A phenylalanine juts from a helix of L-fuculose phosphate aldolase from Anaerostipes, in a greasy patch bordered by glutamates and lysines. This patch is the target of our 64-residue helical minibinder. Every structure and outcome here is a computer prediction, judged where the two proteins meet, rather than a measurement.

Target: MSEALNKAKSEVVRACKIISGNGYVLGTAGNVSSIVEGENLFVITPSSYPYNIMEEKDLVVADLDGNIVEGDKKPSIEFTMHRGIYRERKDVKAIVHSHSPYATAAASVEGVNMIPAVDIEAAFGLGGDMDIAGFAPPGSPELAEFARAAIGEKGGVLLSNHGAIGVGKNMDEALLASDNIERNCRLYLSIRAAGKVKTMPEEFMDFSSSVFREVSGIKQ

Starting binder: MLKLLLDFVKKHEDKLANDKEFKDLILYAMDYFKQRAIRQGEYTEEDEEIVEEIMEEIEEIEKR

Predicted starting complex, target first:
Amino acid sequence: MSEALNKAKSEVVRACKIISGNGYVLGTAGNVSSIVEGENLFVITPSSYPYNIMEEKDLVVADLDGNIVEGDKKPSIEFTMHRGIYRERKDVKAIVHSHSPYATAAASVEGVNMIPAVDIEAAFGLGGDMDIAGFAPPGSPELAEFARAAIGEKGGVLLSNHGAIGVGKNMDEALLASDNIERNCRLYLSIRAAGKVKTMPEEFMDFSSSVFREVSGIKQ
Amino acid sequence: MLKLLLDFVKKHEDKLANDKEFKDLILYAMDYFKQRAIRQGEYTEEDEEIVEEIMEEIEEIEKR
């Protein structure tokens, strides 16, 4: 077992404990994956398996062509979504899919197609405004395509009536993205209840987007 | 991040001179980048020099 593979497994288990402890998932909902550095492999959580007893031996290892390489359990039903993002975004090395309450609520407001970055943490931490992928059944190829298209070059994306995806160059950054998404959605919903979002200056938002791309290693 | 912010400050001196909210956003962004780098164990002596340079640019603009 390579050192990179062991690290990827350890990071996935660690992230599962964190998002469960934060209330971002209930029971077996959500899923987490990590690239195995230096190899065309990623490690992903299994389907329908409780986070509180998750161990490295329960994880599934796959290549980027979709072949299962290791593991006795069925991969997450969102396997195709994770794989699609990794193939589109080479800068992304970790993915956290959560059902955190404020992100899910913000993704479920009729007529709202995008959640603006309301502060500096969201602007620099997520790369700007957060798009909302259209509704599709969980585990469907349509959902995977919608999420891949909607995430663009951002640190995350919302999934209509479902939840959110946070991504990063490592697991700490993916977890931070998940926290930023949830925090920004909570702020947005509070602001919307009180009035209209006061946006930051356009020049500053353009700058924040360019900084995010530079730091993430996203080339144009 | 801090080097990019310095370049941005130099590019927008007129706005910094005339818009207090914009200046406050720059100062907050500087602190955000600094604290993020410290938290990640990536804050260098070069980063500290850049922070000092940003502060000097802002001070010079305020004297105008």

Residues numbered above 100, like that phenylalanine, Phe207, belong to the target, and the rest to the binder.

## Lys34

Problem: Lys34, in the binder's second helix, has no steady target contact. What does Lys34 to Phe do?

Solution: It is predicted to impair binding. The ring finds no partner either, although Phe33 gains Val211. Exposing a greasy group may be the cost.

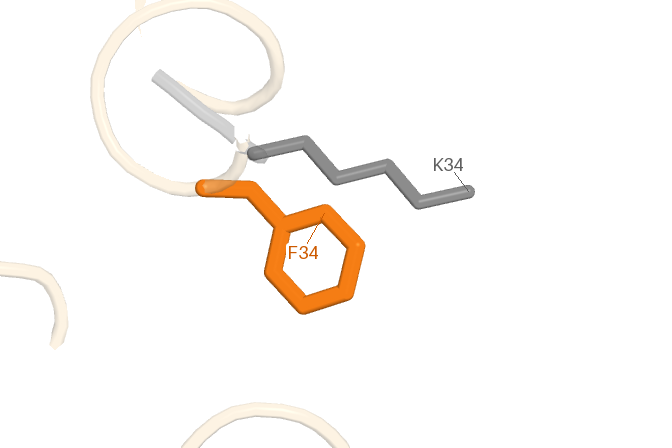
Lys34 to Phe, with the old side chain gray, the new one orange, and no target residue (blue elsewhere) near enough to draw. Only one of the repeated predictions is pictured each time, with dashes for its possible hydrogen bonds; the description keeps to bonds found in a majority of the models.

## Phe22

Problem: Phe22, in the second helix, rests on Pro201. How does Phe22 to Tyr fare?

Solution: This candidate is predicted to bind worse. The binder shifts, Tyr22 meets Phe207, and Leu4 trades Phe207, Val211 and Glu214 for Val215, probably a poor exchange.

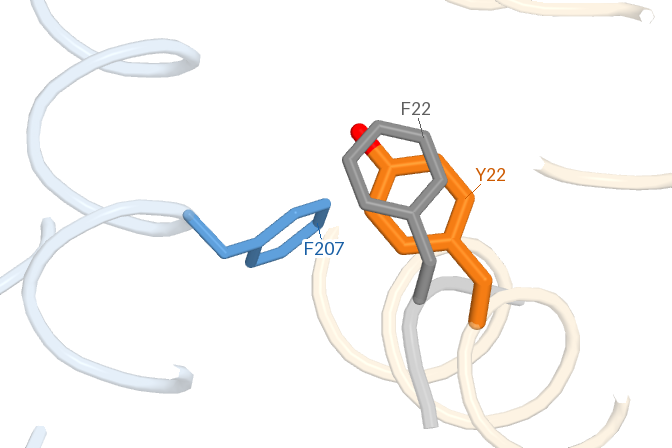
Phe22 to Tyr beside Phe207, with the old binder laid onto the new pose.

## Leu4

Problem: Leu4, in the first helix, lies against Phe207, Val211 and Glu214. What about Leu4 to Met?

Solution: Binding is predicted to be worse. No reliable pose emerges, so contacts cannot tell us why.

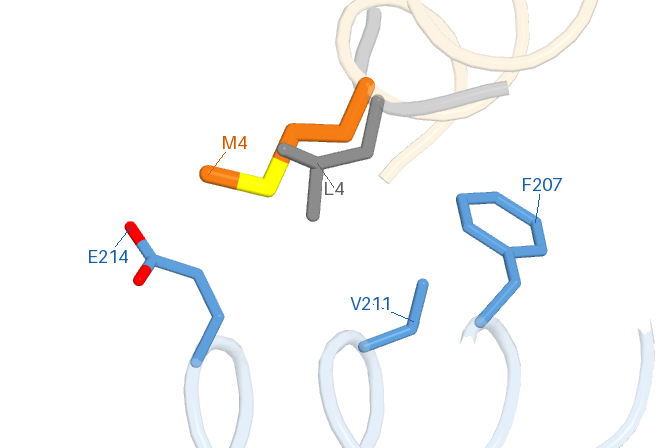
Leu4 to Met, overlaid on the earlier pose near Phe207, Val211 and Glu214.

## His12 and Gln35

Problem: His12 only grazes Glu203, and Gln35 has no steady partner. What follows from His12 to Tyr with Gln35 to Arg?

Solution: The pair is predicted to improve binding and is kept. Tyr12 settles against Glu203, Arg35 forms a salt bridge with Glu121, and Phe33 gains Val211. Either swap could be responsible.

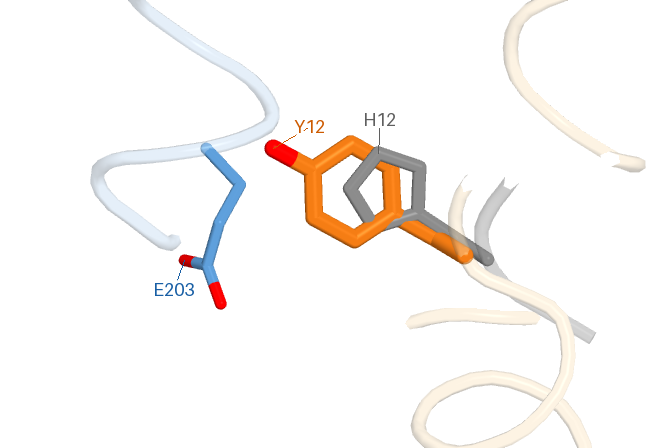
His12 to Tyr beside Glu203.

## Met1 and Phe33

Problem: Met1, at the binder's tip, touches Val215, while Phe33 covers Phe124 and Val211. How do Met1 to Gln and Phe33 to Tyr fare?

Solution: They are predicted to bind far worse, with no dependable pose. Both add polar groups at greasy contacts, a plausible but shared cause.

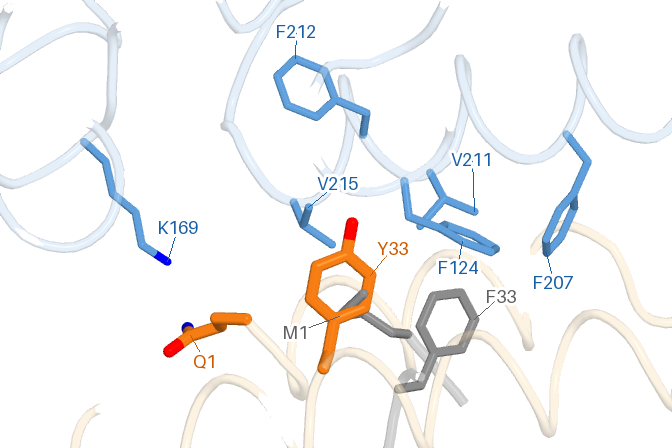
Met1 to Gln and Phe33 to Tyr near Phe124, Val211 and Val215.

## Arg36

Problem: Arg36 makes a salt bridge with Glu173 but sits near the like-charged Lys169. What does Arg36 to Tyr do?

Solution: It is predicted to bind better, giving a new best design so far. Tyr36 hydrogen-bonds to Lys169 and leans on Val215, while Tyr32 gains a hydrogen bond to the Gly125 backbone. A neutral ring likely removes repulsion and adds packing.

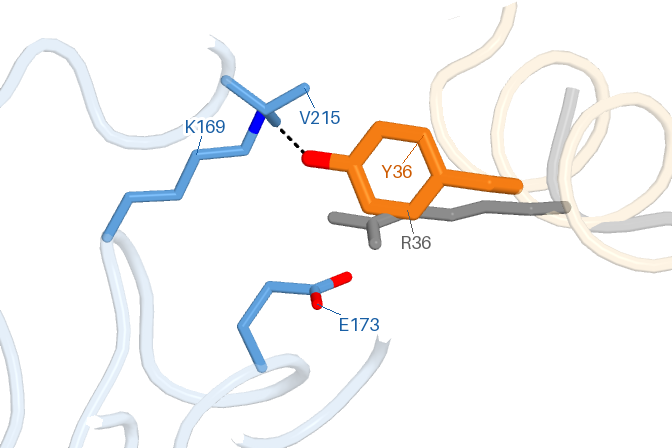
Arg36 to Tyr among Lys169, Glu173 and Val215.

## Phe8

Problem: Phe8, in the first helix, nestles against Glu203, Phe204 and Phe207. What happens with Phe8 to Lys?

Solution: The swap is predicted to impair binding severely, and placement becomes uncertain. Lysine probably cannot replace a ring against two target rings.

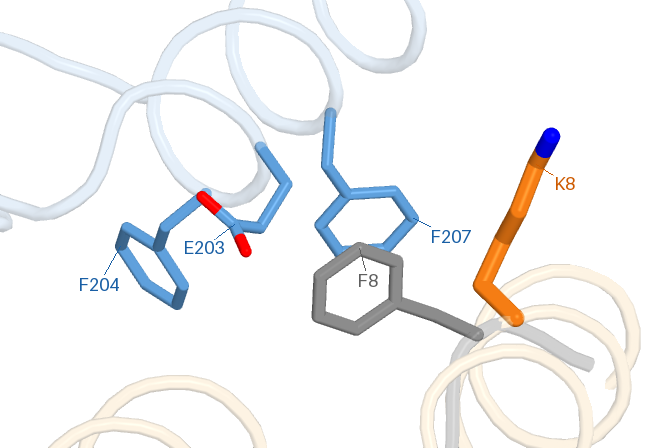
Phe8 to Lys, overlaid on the earlier pose near Glu203, Phe204 and Phe207.

## Phe33

Problem: Phe33 now contacts Phe124, Phe207 and Val211. How does Phe33 to Trp compare?

Solution: It is predicted to bind worse. Trp33 reaches Val215 but leaves Phe207, and Arg39 loses its salt bridge with Glu173. The larger ring may fit awkwardly.

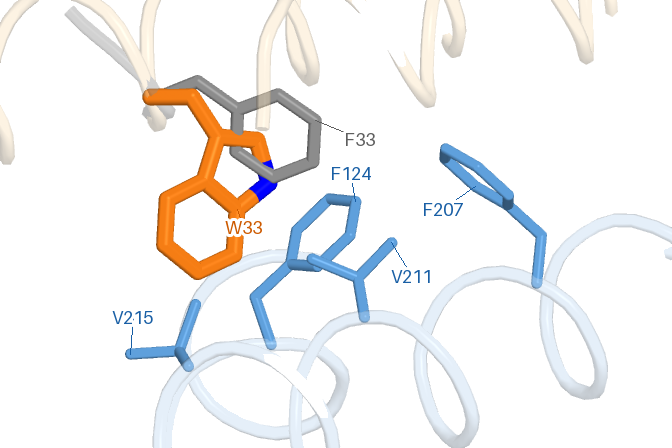
Phe33 to Trp among Phe124, Phe207, Val211 and Val215.

## Phe22 again

Problem: In the best design so far, Phe22 touches Pro201 and Glu203. What does Phe22 to Tyr do here?

Solution: This time it is predicted to improve binding, and it stays. Tyr22 retains both contacts and hydrogen-bonds to Glu203, though Leu25 loses Ile120. The swaps adopted since the earlier attempt may hold the binder where the hydroxyl is useful.

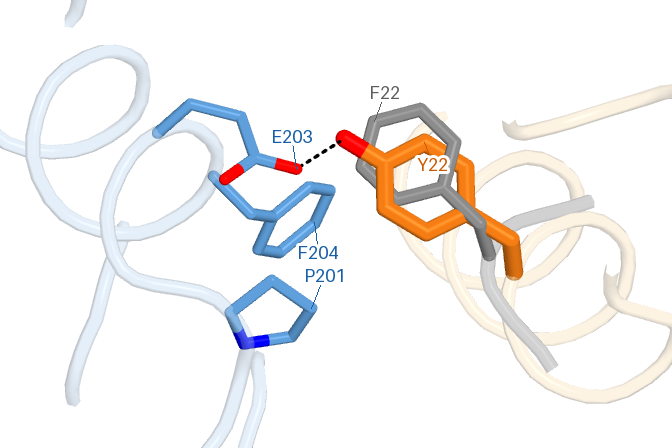
Phe22 to Tyr near Pro201, Glu203 and Phe204.

## Tyr12, Lys15 and Ile26

Problem: Tyr12 touches Glu203, Lys15 forms a salt bridge with it, and Ile26 brushes Phe204. What about Tyr12 to Phe, Lys15 to Asn and Ile26 to Gly?

Solution: The trio is predicted to bind much worse. Phe12 keeps its contact, but Asn15 and Gly26 have no steady partners. The lost salt bridge and a helix loosened by glycine are both suspects.

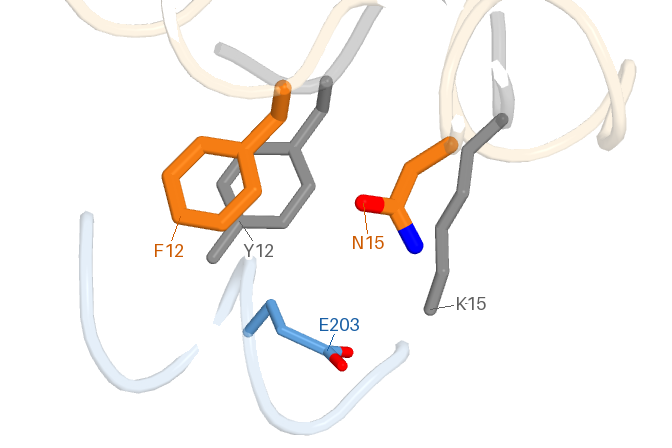
Tyr12 to Phe and Lys15 to Asn beside Glu203.

## Leu4 again

Problem: Leu4 still meets Phe207, Val211 and Glu214. How does Leu4 to Arg fare?

Solution: Binding is predicted to be far worse. Without a trustworthy pose, the cause stays unclear.

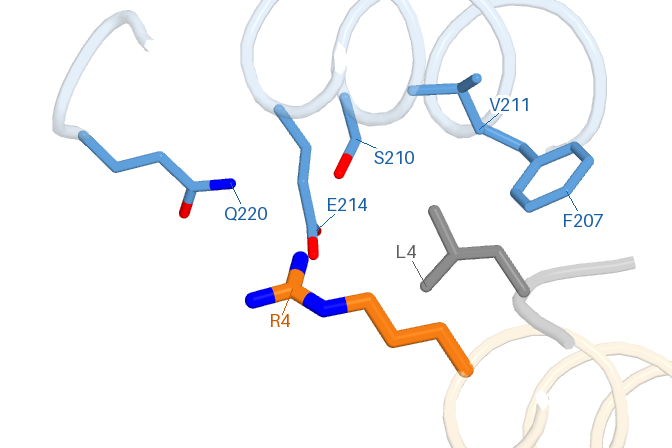
Leu4 to Arg, overlaid on the earlier pose near Phe207, Ser210, Val211 and Glu214.

## Leu4 and Tyr28

Problem: Leu4 has those same partners, while Tyr28 touches Ile120 and hydrogen-bonds to Glu121. What if Leu4 to Arg comes with Tyr28 to Gln?

Solution: Together they are predicted to bind better, and both carry forward. Arg4 lies along Phe207, hydrogen-bonds to Ser210 and forms a salt bridge with Glu214. Gln28 keeps only Ile120. Adding Gln28 reverses the verdict on Arg4, though the contacts do not explain how.

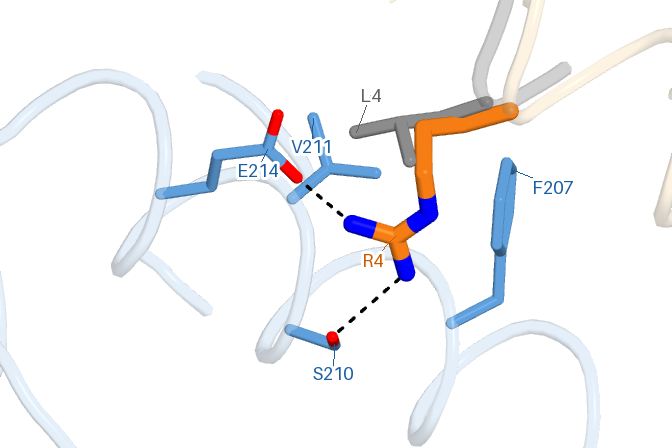
Leu4 to Arg among Phe207, Ser210, Val211 and Glu214.

## Phe8, Tyr32 and Arg39

Problem: Phe8 contacts Glu203, Phe204 and Phe207, Tyr32 covers Ile120, Glu121 and Phe124, and Arg39 pairs with Glu173. What do Phe8 to His, Tyr32 to Ile and Arg39 to Lys do?

Solution: They are predicted to impair binding greatly. His8 keeps only Phe207, Ile32 misses Phe124, and Lys39 loses the salt bridge. Tyr36 also releases Lys169. Thinner aromatic packing may matter, but no swap can be singled out.

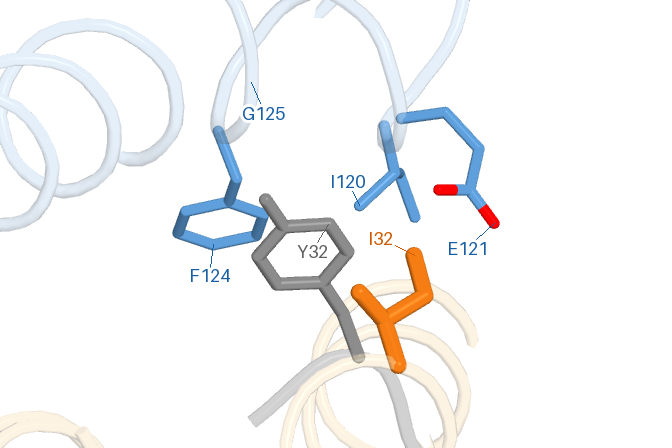
Tyr32 to Ile near Ile120, Glu121, Phe124 and Gly125.

## Arg4 and Leu5

Problem: Arg4 engages Phe207, Ser210 and Glu214, and Leu5 touches Phe207. What comes of Arg4 to Leu with Leu5 to Met?

Solution: This candidate is predicted to bind far worse. Leu4 regains its old packing and Met5 keeps Phe207, but arginine's hydrogen bond and salt bridge vanish. That loss may count, as may the methionine.

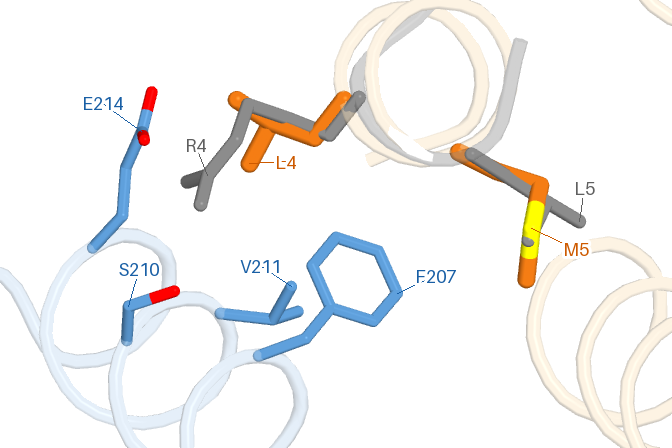
Arg4 to Leu and Leu5 to Met near Phe207, Ser210, Val211 and Glu214.

## Phe8 and Ala29

Problem: Phe8 sits on Glu203, Phe204 and Phe207, and Ala29 tucks against Phe124 and Phe204. How do Phe8 to Met and Ala29 to Met fare?

Solution: Much worse binding is predicted. Met8 keeps the same partners and Met29 adds Phe207, while Gln40 loses a hydrogen bond to Lys169. Perhaps the ring is missed, or Met29 crowds the patch.

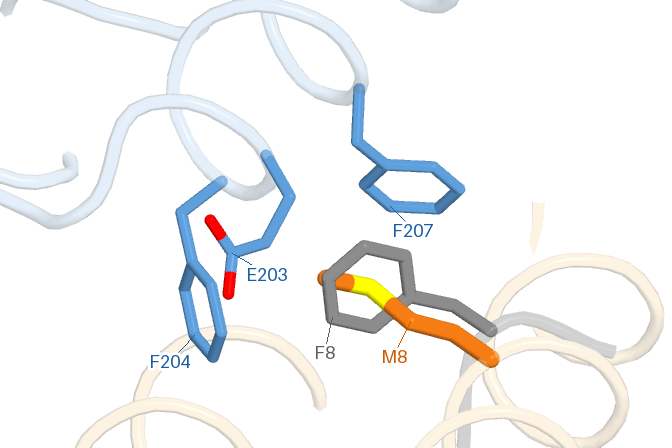
Phe8 to Met against Glu203, Phe204 and Phe207.

## Ala37, Asp47 and Glu59

Problem: Ala37 in the second helix, and Asp47 and Glu59 in the third, lack steady target contacts. What about Ala37 to Leu, Asp47 to Asn and Glu59 to Asp?

Solution: The set is predicted to improve binding and is kept. None gains a steady partner, so contacts leave this unexplained.

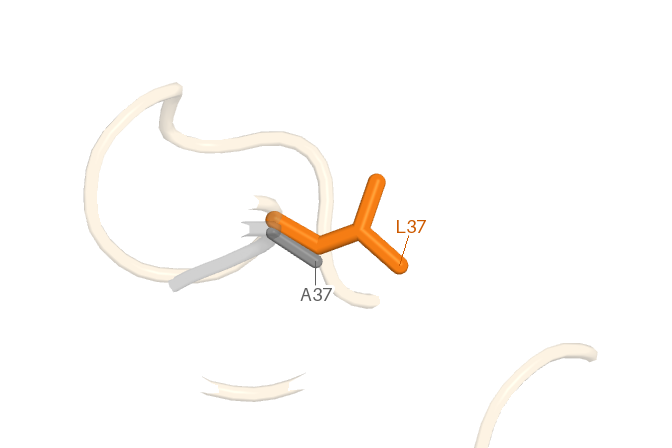
Ala37 to Leu, with no target residue near enough to draw.

## What this target wants

That last candidate is the best overall, predicted to bind far better than the start, with a confidently modelled interface.

Final binder: MLKRLLDFVKKYEDKLANDKEYKDLILQAMDYFKRYLIRQGEYTEENEEIVEEIMEEIDEIEKR

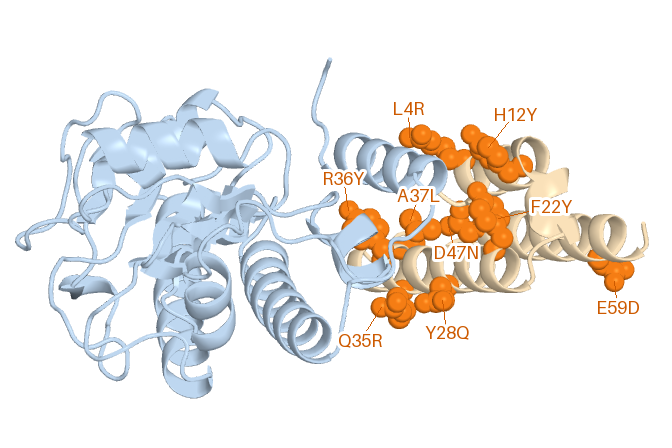
The final complex, with the target pale blue, the binder pale orange and changed side chains as orange spheres.

The predictions favor a hydrophobic center over the target's Phe124, Phe204 and Phe207: phenylalanine at binder positions 8 and 33, supported by Leu5, Leu25, a small Ala29 and Tyr32, with Met1 covering the nearby valines.

At the rim, they favor matched polar partners. Tyr12, Lys15 and Tyr22 gather around Glu203, Arg35 pairs with Glu121, Arg39 with Glu173, and a neutral Tyr36 meets Lys169. Arg4 reaches Ser210 and Glu214, but is favored only alongside Gln28.

They argue against charge at position 8, extra bulk at 33 and a partnerless ring at 34. Also avoid judging a swap in just one setting: Tyr22 and Arg4 each get opposite predictions as the rest of the binder changes.